# Substitutions in an antibody Fv directed at the heat-labile enterotoxin IIA B chain

The target was the B chain of Escherichia coli heat-labile enterotoxin IIA. The modelled site consisted mainly of β-strands and adjoining loops rich in serine and threonine.

Target sequence: QVYAGVSEHFRNICNQTTADIVAGVQLKKYIADVNTNTRGIYVVSNTGGVWYIPGGRDYPDNFLSGEIRKTAMAAILSDTKVNLCAKTSSSPNHIWAMELDRES

Starting Fv: VH: EVQLVQSGAEVKKPGASVKVSCKASGYTFKSQLIHWVRQAPGQGLEWIGGIELGDGDEYYRRKFQGRVTMTADTSTSTVYMELSSLRSEDTAVYYCARRGLPGTPGENHLLYWGQGTLVTVSS VL: DVQVTQSPSSLSASVGDRVTITCRSSQSIKDNSLFTFYSWYLHKPGKAPQLLIYDISKRLSGVPDRFSGSGSGTDFTLTISSLQPEDFATYYCLQNYDNRYTFGQGTKVEIK

Binder residues are marked HC (heavy chain) or LC (light chain) and numbered sequentially along each chain; unmarked residues belong to the target. All structures and substitution effects came from computational prediction, not measurement. Each mutant was compared with the parent, the best design at that point.

## 1. HC P105S and LC F37I

HC P105 in CDR-H3 only grazed T47, and LC F37 in CDR-L1 lay at the fringe of S91 and P92. Together, the substitutions left predicted affinity essentially unchanged, and the parent was kept. The serine remained marginal and the isoleucine made no lasting contact, suggesting that little had been at stake.

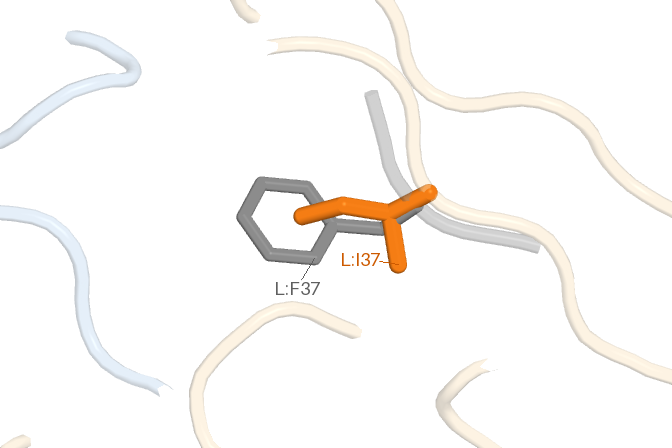
LC F37I, with the parent overlaid on the new pose (old side chain gray, new orange); target residues, blue in other close-ups, are too distant to appear. The close-ups each come from a single predicted structure, whose polar contacts are dashed; the discussion ignores those that don't recur across predictions.

## 2. HC K30A

In CDR-H1, HC K30 hydrogen-bonded to the T17 and A19 backbones and packed against T18 and D20. Truncation to alanine was computed to be unfavorable. Only its main-chain bond to D20 survived, so the lysine's reach and hydrogen-bonding tip probably mattered.

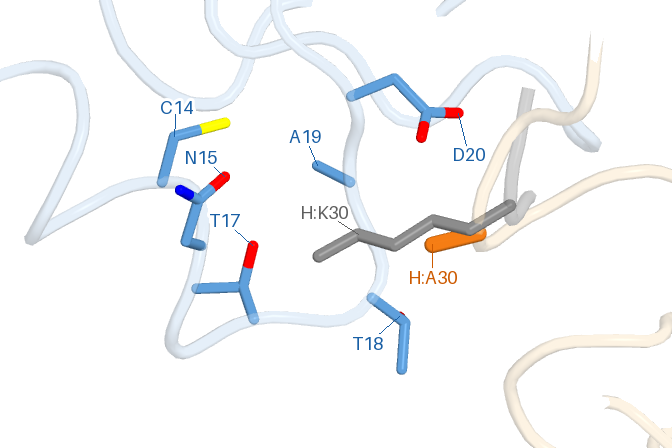
HC K30A beside target T17, T18, A19 and D20.

## 3. HC P102R

HC P102 in CDR-H3 rested against W51 and T88. Arginine was predicted to destabilize the complex severely. The mutant could not be placed reliably, so no contacts explained the loss, although a long, charged side chain may suit this partly aromatic surface poorly.

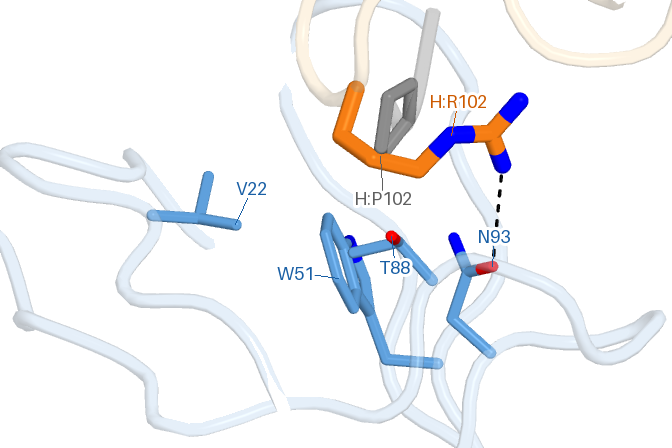
HC P102R with target V22, W51, T88 and N93.

## 4. LC N99Y

LC N99 in CDR-L3 hydrogen-bonded to the S89 backbone and lay against S91. Tyrosine was computed to be neutral and was not retained. It lost the bond and merely brushed S91, implying that the amide's contribution was small or offset by changes in HC contacts.

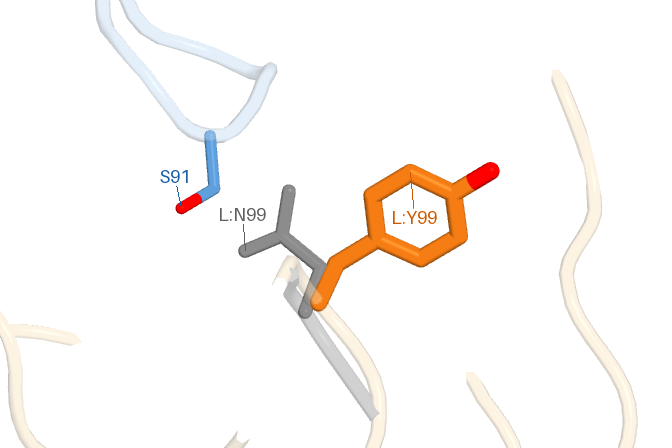
LC N99Y near target S91, with the parent overlaid on the new pose.

## 5. HC F29Y

The ring of HC F29 in CDR-H1 packed against D20. Predicted affinity was higher with tyrosine, and this mutant became the parent. The ring now also reached V22, while LC F35 gained contact with Y52. Broader packing may have helped, as the added hydroxyl showed no hydrogen bond to the target.

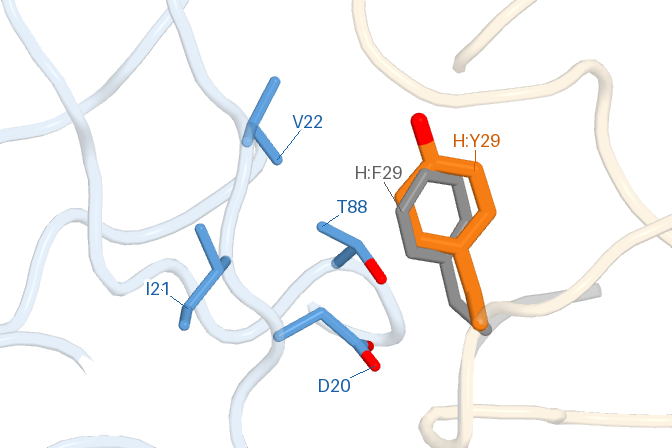
HC F29Y with target D20, I21, V22 and T88.

## 6. HC S31D

HC S31 in CDR-H1 bonded to D20 through its main chain. Aspartate had no appreciable effect on predicted affinity, and the parent stood. It formed a salt bridge with K87 and hydrogen bonds with T88 and S89, but repulsion from nearby D20 and the cost of desolvating a charge plausibly cancelled these gains.

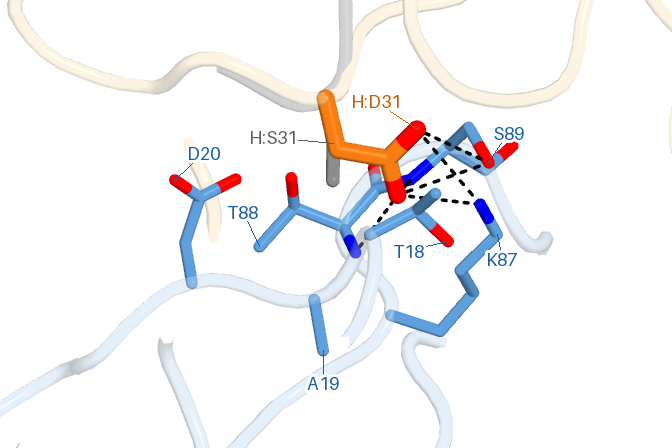
HC S31D among target D20, K87, T88 and S89.

## 7. HC Y29S

HC Y29 covered D20 and V22. Its replacement by serine was expected to reduce affinity. Serine hydrogen-bonded to D20, but the pose shifted and HC R99 lost contacts with T88, S89 and S91. A small polar group apparently could not stand in for the ring's packing surface.

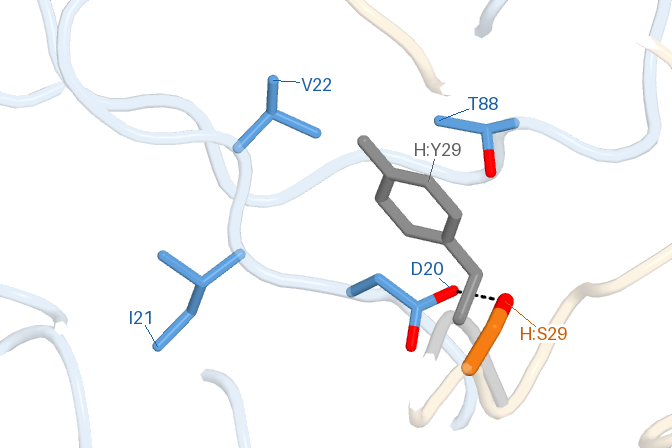
HC Y29S with target D20, I21, V22 and T88.

## 8. LC F37W

In this parent, LC F37 lay against P92. Enlarging it to tryptophan was predicted neither to stabilize nor to destabilize the complex, and phenylalanine was kept. The indole met S91 and neighboring CDR-L1 residues engaged N37 and T38, but HC R99 and HC N108 lost contacts with S91, perhaps an even exchange.

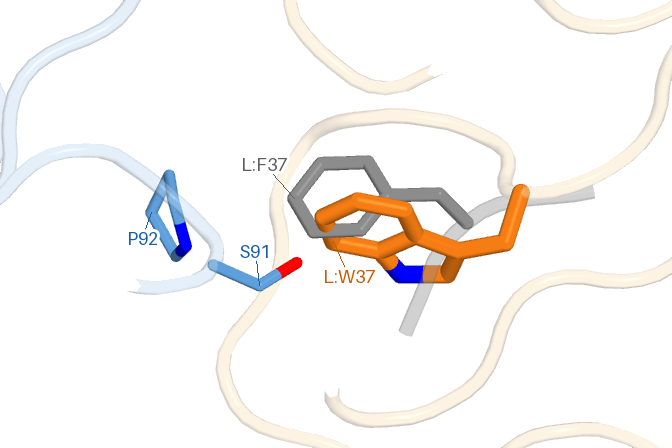
LC F37W beside target S91 and P92.

## 9. HC P102Y

Tyrosine replaced HC P102, which contacted W51 and T88. Predicted affinity stayed about level, leaving the parent in place. The ring kept both partners, added V22 and N93, and bonded to the T88 backbone. The site evidently had room for bulk, though the pose moved and lost hydrogen bonds elsewhere, which may have absorbed any benefit.

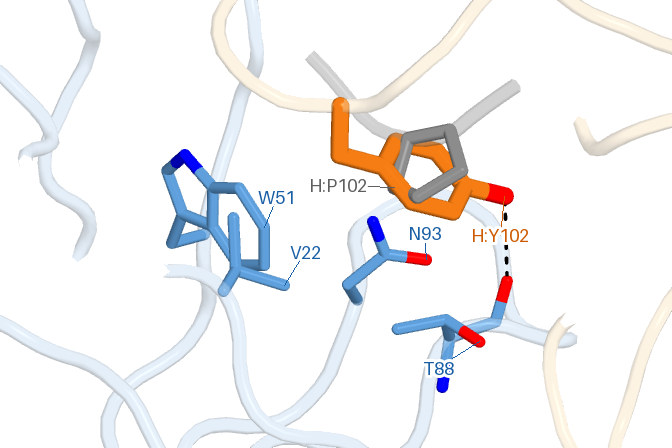
HC P102Y with target V22, W51, T88 and N93.

## 10. HC E107I

HC E107 in CDR-H3 packed against G49 and hydrogen-bonded to N93 and the V50 backbone. Isoleucine was computed to be strongly unfavorable. It made only glancing contact with G49, W51 and N93, probably because a branched hydrocarbon lacks both the reach and the hydrogen-bond acceptors of glutamate.

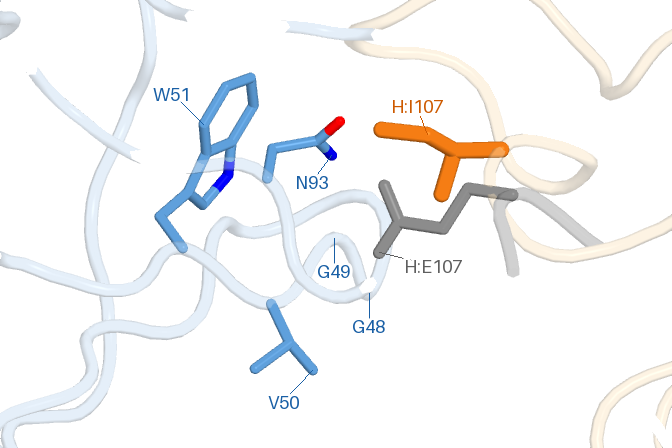
HC E107I near target G49, V50, W51 and N93.

## 11. HC N108F

The adjacent HC N108 hydrogen-bonded to S91. Phenylalanine made little difference to predicted affinity and was not carried forward. Its ring settled against V50, S91 and P92, and this packing seemingly compensated for the missing bond.

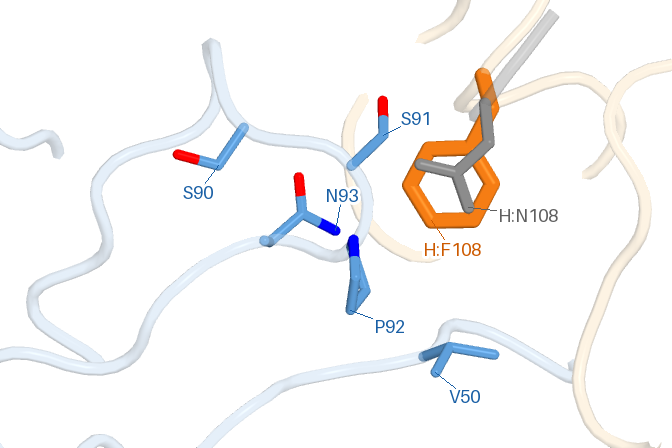
HC N108F with target V50, S91 and P92.

## 12. HC S31D and HC N108H

HC S31 made a main-chain bond to D20, and HC N108 bonded to S91. Predicted affinity was much lower for the double mutant. The aspartate repeated its contacts from mutant 6, while the histidine touched P92 and lost the S91 bond. Because HC S31D alone had been neutral, the histidine or the combination was the likely cause. The lost bond was an insufficient explanation, since phenylalanine had also lacked it.

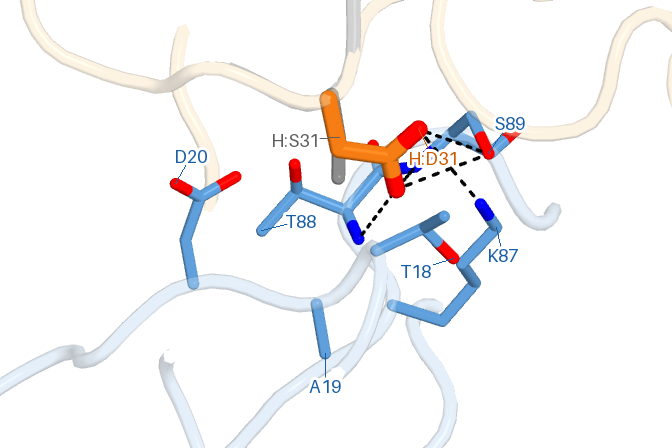
HC S31D in the double mutant, with target D20, K87, T88 and S89.

## 13. HC E107M

Methionine replaced HC E107, which lay on G49 and bonded to V50 and N93. The substitution was predicted to destabilize the complex. Methionine packed against G49, W51 and N93 without hydrogen bonding. Its flexible reach may explain why it cost less than isoleucine, while both results pointed to a need for polar bonds here.

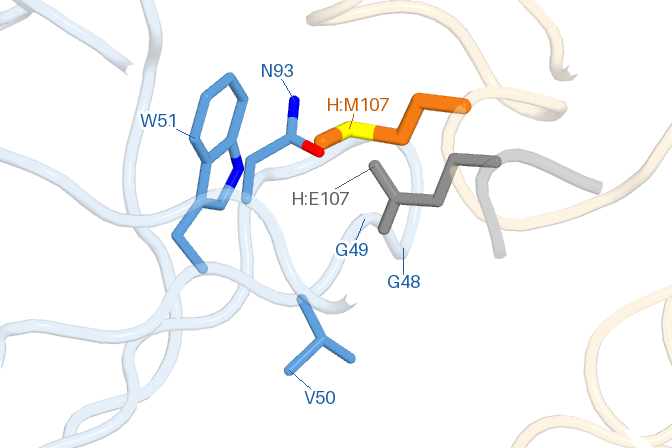
HC E107M near target G49, V50, W51 and N93.

## 14. HC G103N

HC G103 in CDR-H3 contacted T47 through a main-chain hydrogen bond. Asparagine was expected to enhance affinity, and the mutant became the new parent. It packed against V22 and V25 and bonded to the A23 and G24 backbones. The pose shifted, bringing HC P102 onto V22 and HC E107 to T47, while HC R99 lost contacts. The gain probably reflected both the amide's access to strand backbone and this rearrangement.

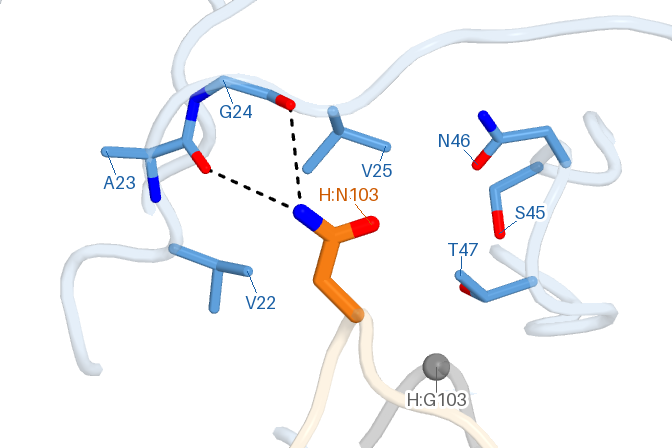
HC G103N with target V22, A23, G24, V25 and T47.

## 15. HC S31T and LC N99K

HC S31 now touched K87 as well as D20, and LC N99 still engaged S89 and S91. The paired substitutions were computed to be neutral and were not kept. Threonine added hydrogen bonds to D20 and T88, whereas lysine traded the asparagine's contacts for packing against S90. Their effects may have been small or opposed.

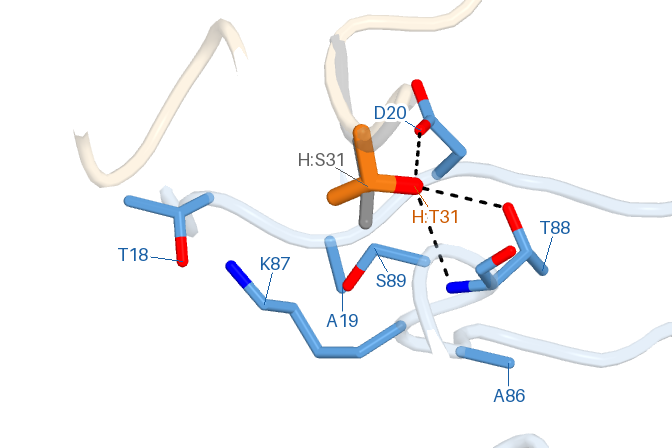
HC S31T among target D20, K87, T88 and S89.

## 16. HC S31D and HC N108H

This pair recurred in the parent carrying HC N103, where HC S31 contacted D20 and K87 and HC N108 bonded to the G48 backbone. Predicted affinity was slightly higher, and both substitutions were carried forward. The aspartate again paired with K87, but the histidine now lay on G49 and bonded to the V50 backbone. The shifted pose had apparently offered it a better setting than in mutant 12.

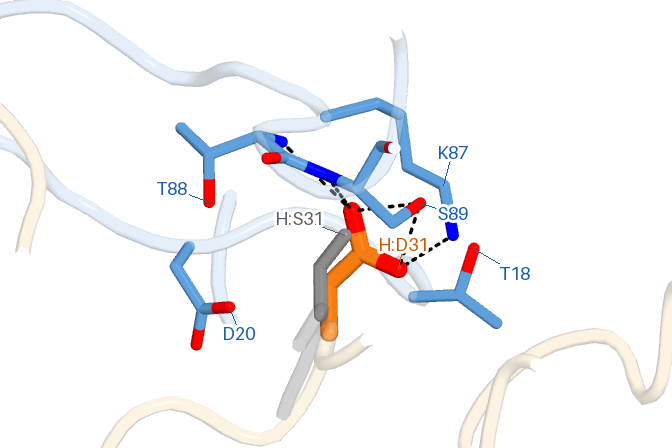
HC S31D with target T18, D20, K87, T88 and S89.

## 17. HC Y29F

HC Y29 by now packed against D20 alone. Reversion to phenylalanine left predicted affinity about the same, and tyrosine was retained. Phenylalanine preserved that contact, suggesting that the ring sufficed in this pose, where tyrosine no longer reached V22.

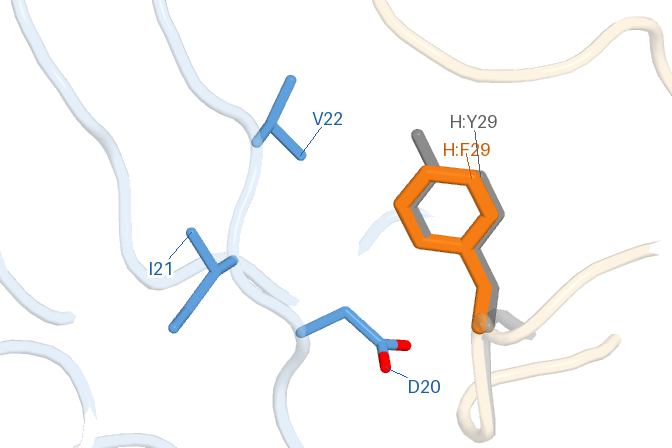
HC Y29F beside target D20, I21 and V22.

## 18. HC D31S

HC D31 formed a salt bridge with K87 and bonded to T88 and S89, close to the like charge of D20. Restoring serine was computed to be neither favorable nor unfavorable, so the parent remained. Serine hydrogen-bonded to D20 and touched T88. The salt bridge again seemed to bring little net benefit, hinting that the slight gain in mutant 16 owed more to HC H108.

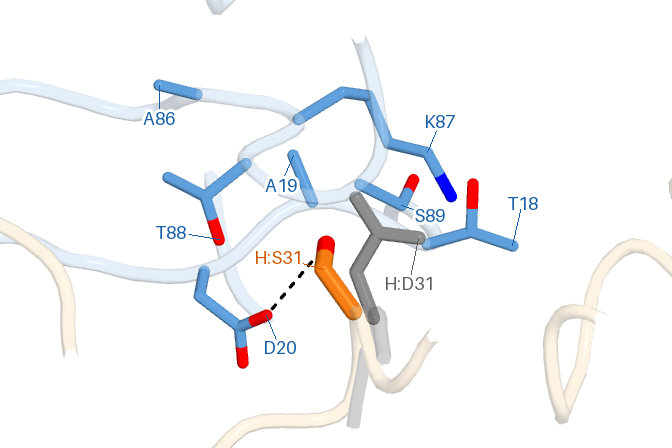
HC D31S among target D20, K87, T88 and S89.

## Final design and interface preferences

The best design was mutant 16, which combined HC F29Y, HC S31D, HC G103N and HC N108H with an unchanged LC. Its predicted affinity was far higher than that of the starting Fv, and its interface was modelled with confidence.

Final Fv: VH: EVQLVQSGAEVKKPGASVKVSCKASGYTYKDQLIHWVRQAPGQGLEWIGGIELGDGDEYYRRKFQGRVTMTADTSTSTVYMELSSLRSEDTAVYYCARRGLPNTPGEHHLLYWGQGTLVTVSS VL: DVQVTQSPSSLSASVGDRVTITCRSSQSIKDNSLFTFYSWYLHKPGKAPQLLIYDISKRLSGVPDRFSGSGSGTDFTLTISSLQPEDFATYYCLQNYDNRYTFGQGTKVEIK

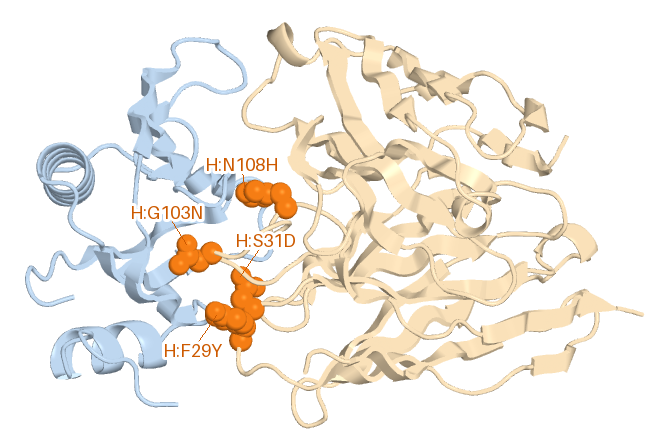
The final complex, with the target pale blue, the binder pale orange and side chains that differ from the start as orange spheres.

The predictions favored polar side chains able to reach the target's backbone: lysine at HC 30 for T17 and A19, and glutamate at HC 107 for the stretch from T47 to V50. They also favored an aromatic ring at HC 29 against D20 and asparagine at HC 103 beside V25. Histidine at HC 108 appeared useful only in the pose adopted with HC N103.

Other modelled contacts were never tested by substitution. HC E52 and HC D55 paired with K87, HC R99 bonded to T88, S90 and N93, and LC L34 and LC F35 supplied hydrophobic packing around Y42. Among the tolerant positions, HC 31 accepted serine, threonine or aspartate, HC 102 accepted proline or tyrosine, and changes at LC 37 and LC 99 had little predicted effect.

The predictions disfavored small residues at HC 29 and HC 30, arginine at HC 102, and hydrophobic residues at HC 107. Extra contacts alone often failed to raise predicted affinity, and substitutions rejected in one pose could merit another test once the pose had changed.